Scientist: The target is a toxin from Chlorobiaceae: MPKIIIRPLVVEDLAEIWSYIAEDSSNRADSFVDFIDGKFHELAQSPRIGRSRNELLPGLCSFPVGRYIIFYLIIPDGIEVVRVLHASRDIDDQLNPQQ

The starting binder is a nanobody: EVQLVESGGGVVQPGGSLRLSCAASGFTFGIYAMSWVRQAPGKGPEWVSSISGSGDSIYYADSVKGRFTISRDNSKNTLYLQMNSLRPEDTALYYCARERPVLPGKITKSSQGTLVTVSS

Colleague: Every structure and binding outcome here comes from prediction rather than measurement.

Scientist: Numbering sequentially along each chain, binder Leu103 lies in CDR3 and has no steady target contact. Does L103Y strengthen binding?

Colleague: Yes, predicted binding strengthens, and this becomes the parent sequence for the next round. Tyr103 makes no steady contact either, so the contacts don't explain the gain.

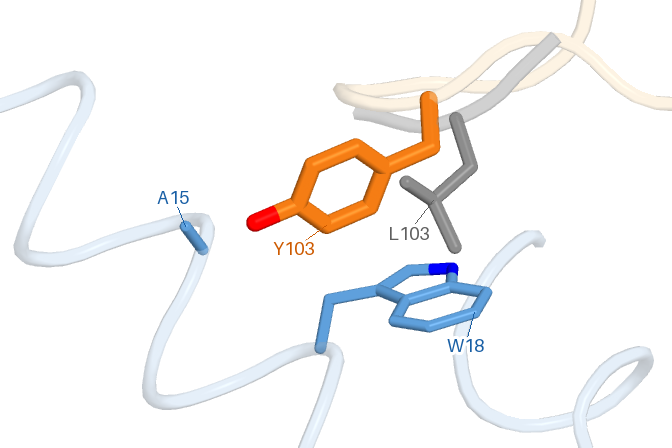
L103Y, with the old side chain gray, the new one orange, and target Ala15 and Trp18 blue. Only one of the repeated predictions is pictured each time, with dashes for its possible hydrogen bonds; the text follows the consensus of the predictions, so the two can differ.

Scientist: In CDR1, Tyr32 hydrogen-bonds to target Asp34 and rests against Asp34 and Asp37, on a helix. What is expected of Y32R?

Colleague: Binding is likely comparable, so the parent sequence stays. Arg32 forms a salt bridge with target Asp34, and binder Ile31 and Arg100 gain packing, perhaps offsetting packing lost at binder positions 32 and 101.

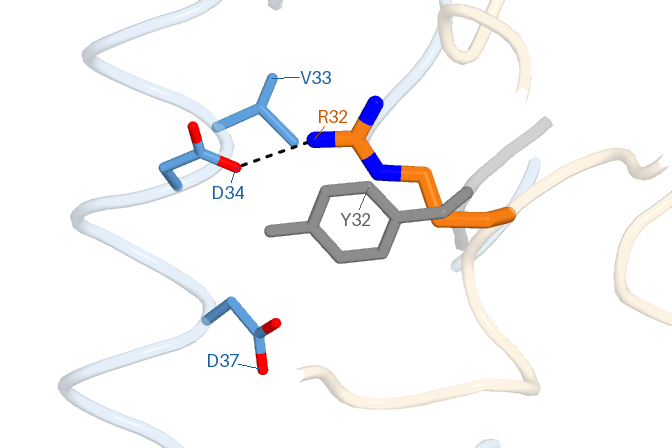
Y32R with target Val33, Asp34 and Asp37.

Scientist: CDR3's Pro101 sits against target Asp30 and Val33. Is P101R favourable or unfavourable?

Colleague: Strongly unfavourable in the prediction, which finds no reliable pose. A long, flexible arginine may not fit where the compact ring meets the helix.

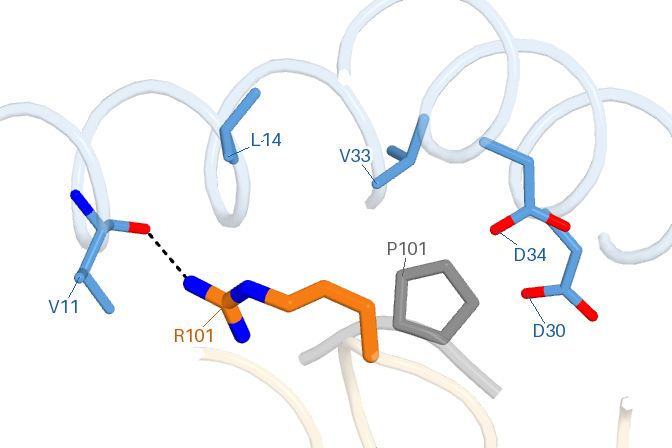
P101R with target Val11, Leu14, Asp30, Val33 and Asp34.

Scientist: How would you characterise P101D, replacing that same ring against target Asp30 and Val33?

Colleague: Predicted binding is impaired. Asp101 has no steady contact, possibly because the target's aspartates repel it. Binder Arg98 gains a salt bridge to target Asp34, but binder Arg100 loses its bridge to target Asp30. Proline stays.

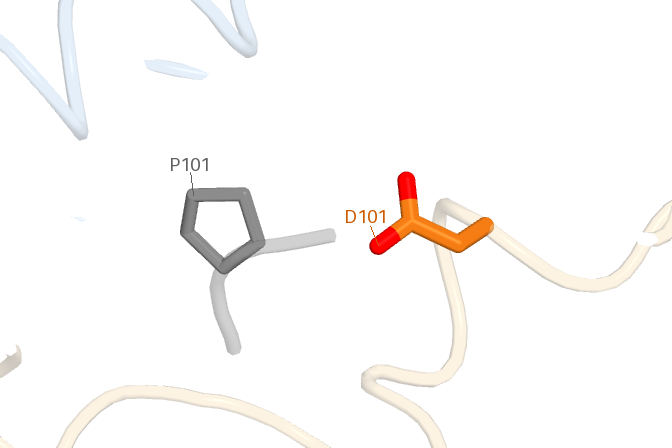
P101D, with the old binder laid onto the new pose and no target residue close enough to draw.

Scientist: Ser57, in CDR2, has no lasting contact with the target. Does S57K strengthen binding?

Colleague: No, modelled binding stays about the same, and serine is kept. Lysine finds no partner either, which probably explains the indifference.

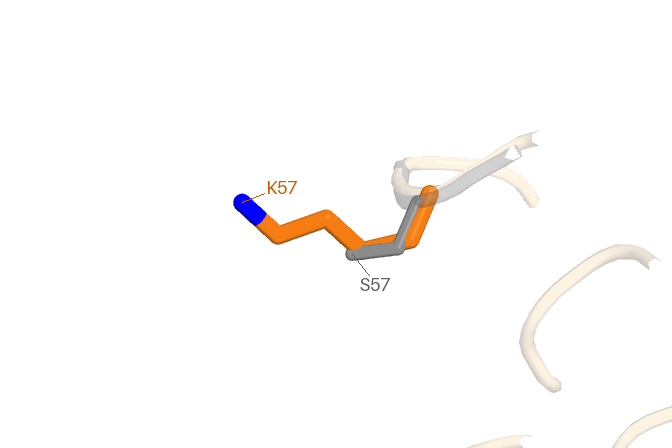
S57K, with no target residue close enough to draw.

Scientist: CDR3's Lys106 just grazes target Asn27. What is the expected outcome of K106M?

Colleague: Likely impaired relative to the parent sequence. Met106 has no steady contact. Losing a positive charge near an acidic surface may matter, though the contacts explain little.

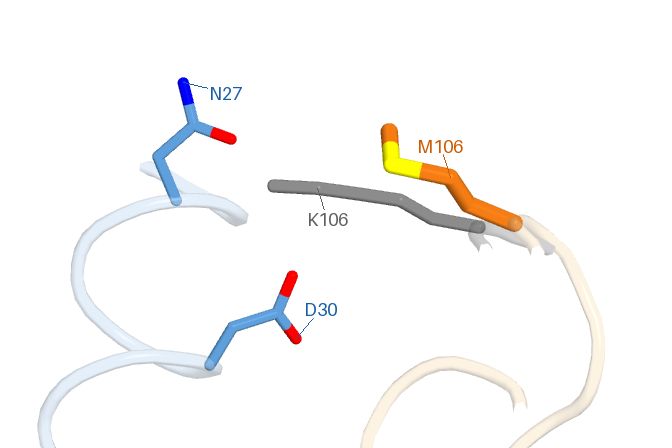
K106M with target Asn27 and Asp30.

Scientist: Val102, also in CDR3, leans on target Ala15, in another helix. Is V102I favourable or unfavourable?

Colleague: It is predicted to be favourable and joins L103Y in the parent sequence. Ile102 reaches target Leu14, Ala15 and Trp18, so its extra carbon probably covers this hydrophobic patch better.

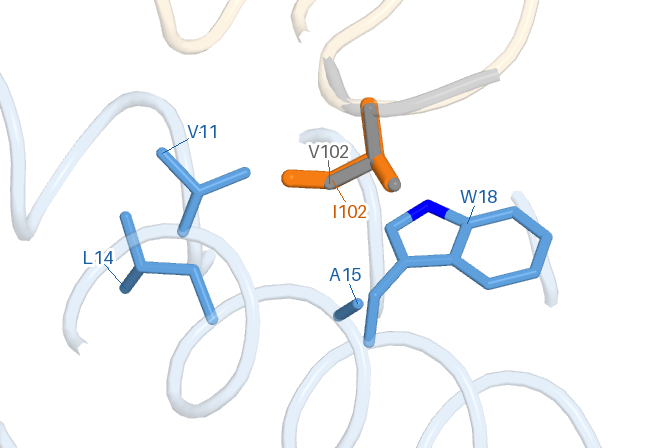
V102I with target Val11, Leu14, Ala15 and Trp18.

Scientist: Binder Pro101 still meets target Asp30 and Val33. How does P101N fare?

Colleague: Computed binding is greatly impaired, with no dependable pose. Asparagine is small and neutral, suggesting that proline's rigidity or nonpolar ring matters beyond size and charge.

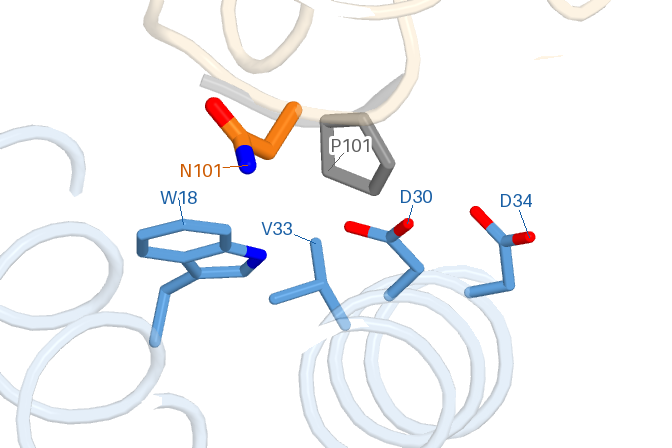
P101N with target Trp18, Asp30, Val33 and Asp34.

Scientist: Binder Lys106 still brushes target Asn27. Does K106N strengthen binding?

Colleague: No, predicted binding weakens. Asn106 holds no contact, and binder Ile31 loses its packing against target Asp37. Both polar and nonpolar replacements fall short, so lysine's charge may help, and it stays.

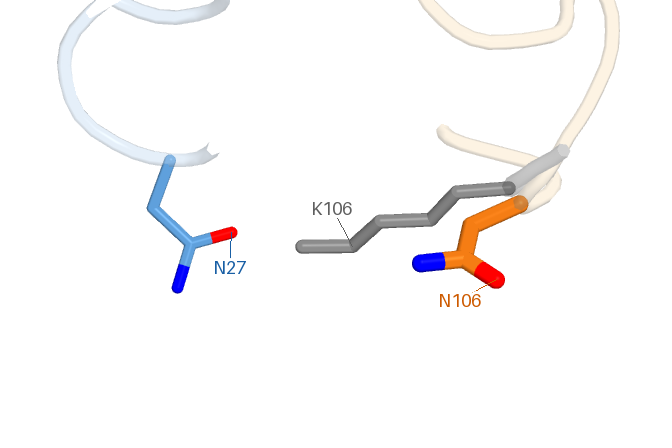
K106N with target Asn27.

Scientist: CDR1's Thr28 touches Ile6 on a target strand and hydrogen-bonds to target Asp37 through both backbone and side chain. What do you expect of T28N?

Colleague: Likely impaired binding, so threonine stays. Asn28 lies against target Ile6 and Asp37 and hydrogen-bonds to Asp37 and His41, but the backbone bond disappears. Threonine's branched shape may suit this site better.

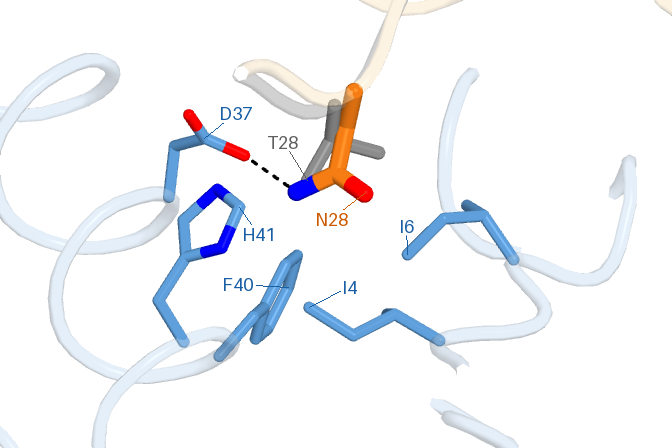
T28N with target Ile4, Ile6, Asp37, Phe40 and His41.

Scientist: Binder Tyr32 hydrogen-bonds to target Asp34 and leans on Asp37. Is Y32N favourable or unfavourable?

Colleague: Very unfavourable, as modelled. Asn32 keeps no steady contact, probably because it is too short to reach those aspartates.

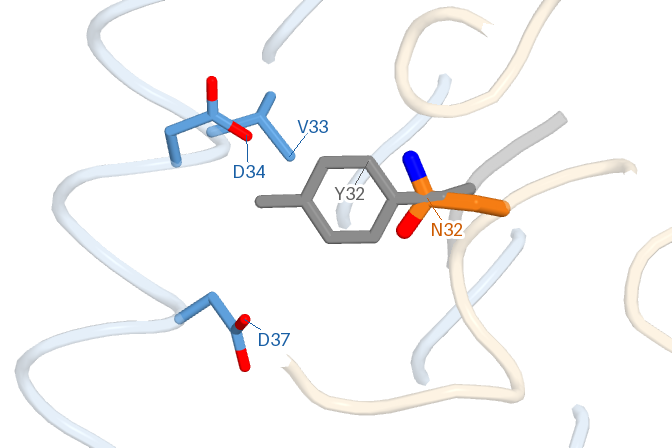
Y32N with target Val33, Asp34 and Asp37.

Scientist: Next door in CDR1, Ala33 makes no consistent target contact. How would you characterise A33P?

Colleague: Predicted binding is greatly improved, and A33P enters the parent sequence. Pro33 has no steady contact itself, but binder Pro101 now also meets target Asp34, while binder Arg100 loses its salt bridge to target Asp30. Proline may steady the loop in a useful shape, though the contacts alone don't explain so large a gain.

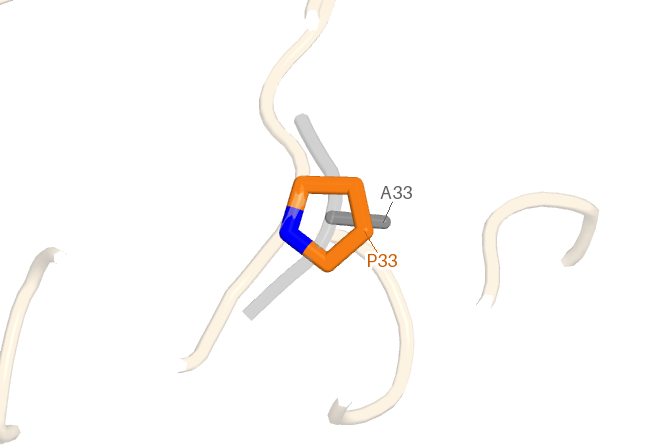
A33P, with no target residue close enough to draw.

Scientist: With binder Pro101 now against target Asp30, Val33 and Asp34, does P101N strengthen binding?

Colleague: No, predicted binding gets much weaker, again without a trustworthy pose. The new CDR1 proline apparently cannot make up for losing this one.

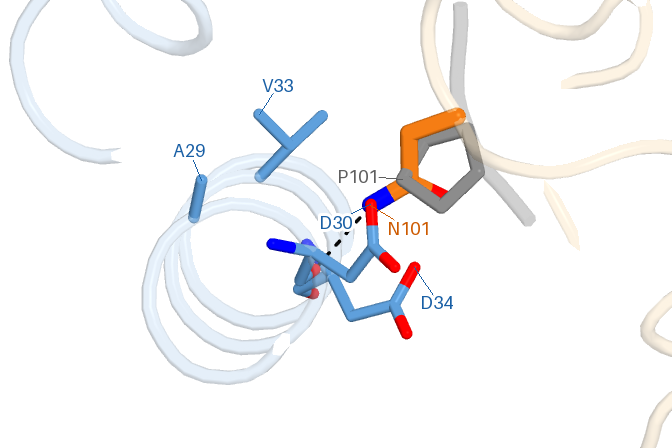
P101N with target Ala29, Asp30, Val33 and Asp34.

Scientist: Binder Tyr32 now hydrogen-bonds to both target Asp34 and Asp37. What is expected of Y32H?

Colleague: Likely much impaired relative to the parent sequence. His32 only skims target Asp34, and binder Ile31 loses contact with target Phe40. The smaller ring probably cannot match the reach of tyrosine's hydroxyl.

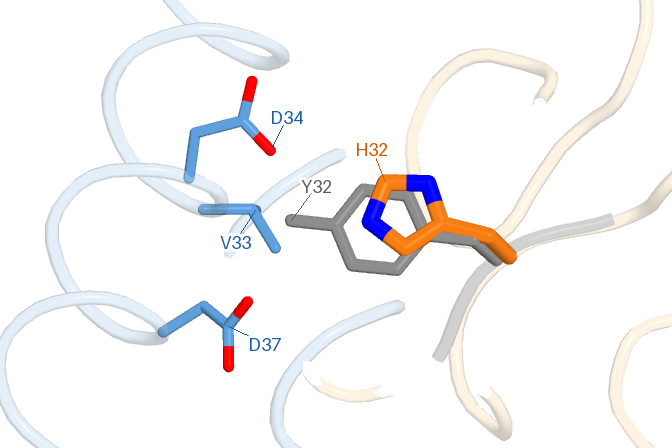
Y32H with target Val33, Asp34 and Asp37.

Scientist: Starting from those same bonds to target Asp34 and Asp37, is Y32R favourable or unfavourable?

Colleague: Unfavourable in this prediction. Arg32 forms a salt bridge with target Asp34, but the pose shifts. Binder Arg100 regains its bridge to target Asp30, and both it and binder Pro101 meet target Trp18. Meanwhile Pro101 leaves target Asp30 and Asp34, and binder Ile102 leaves target Leu14. This substitution looked neutral earlier, perhaps because tyrosine then bonded only to target Asp34 and had less to lose.

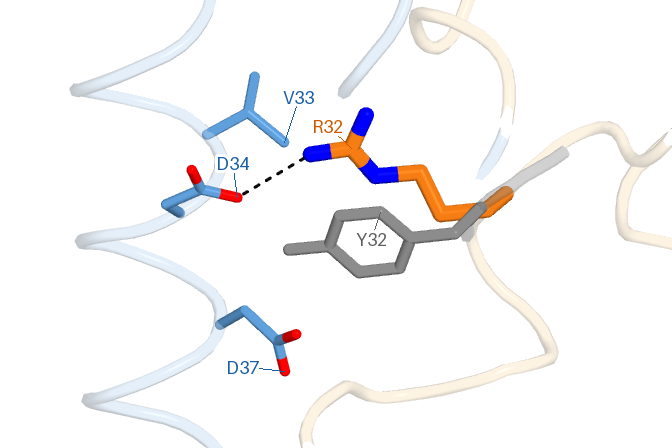
Y32R with target Val33, Asp34 and Asp37.

Scientist: CDR1's Phe27 lightly touches target Asp37 and His41. How does F27Y fare?

Colleague: Computed binding is essentially unchanged, so phenylalanine stays. Tyr27 makes the same faint contacts, and its hydroxyl seems to find no partner on the target.

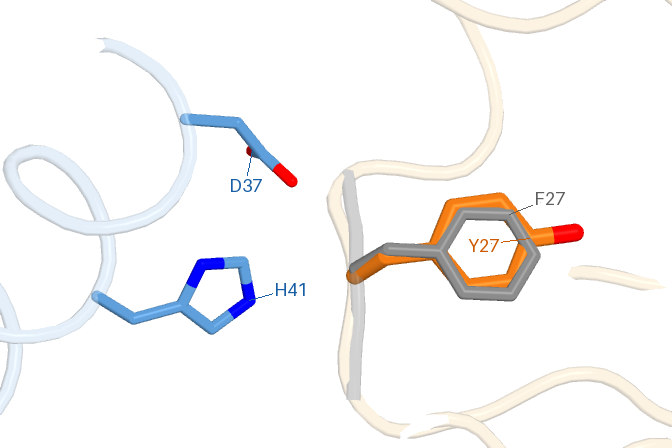
F27Y with target Asp37 and His41.

Scientist: Binder Thr28 still rests on target Ile6, with backbone and side-chain bonds to target Asp37. Does T28N strengthen binding in this parent sequence?

Colleague: No, predicted binding gets far weaker. Asn28 keeps those contacts and adds packing against target Asp37, while binder Ile31 loses target Phe40. The backbone bond survives here, so its loss cannot explain both rounds. Threonine's shape may help position the loop, but the contacts leave the size of the drop unclear.

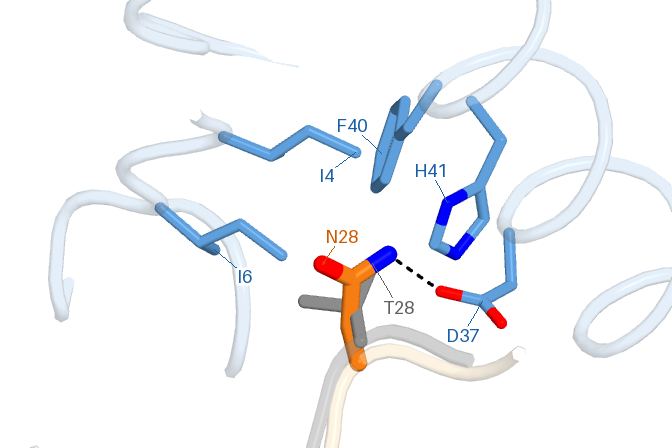
T28N with target Ile4, Ile6, Asp37, Phe40 and His41.

Scientist: Which design is best overall?

Colleague: A33P/V102I/L103Y, which has a confidently modelled interface and is predicted to bind far better than the start: EVQLVESGGGVVQPGGSLRLSCAASGFTFGIYPMSWVRQAPGKGPEWVSSISGSGDSIYYADSVKGRFTISRDNSKNTLYLQMNSLRPEDTALYYCARERPIYPGKITKSSQGTLVTVSS

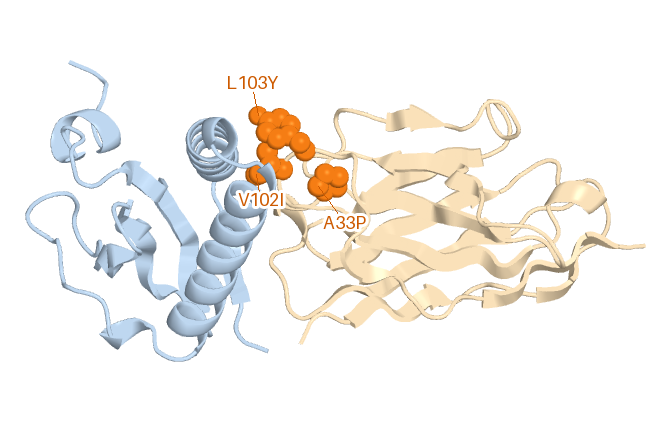
The final complex, with the target pale blue, the binder pale orange and the A33P/V102I/L103Y side chains as orange spheres.

Scientist: What does this target want from a binder?

Colleague: Along the target's acidic helix, the predictions favour a close fit and well-placed hydrogen bond donors. Binder Thr28 bonds to target Asp37 while touching Ile6, binder Tyr32 reaches target Asp34 and Asp37, and binder Pro101 lays its ring against target Asp30, Val33 and Asp34. Proline is also favoured at binder position 33, probably for loop shape.

On the hydrophobic patch, they favour sizeable nonpolar or aromatic side chains. In the final model, binder Ile31 meets target Leu14 and Phe40, binder Ile102 covers target Leu14 and Ala15, and binder Tyr103 rests against target Trp18.

They argue against charged or polar replacements for binder Pro101, shorter residues at 32, asparagine at 28 and removing the charge at 106. Nor does an acidic surface guarantee a reward for salt bridges: arginine at binder position 32 makes one, yet its predicted binding at best matches tyrosine's.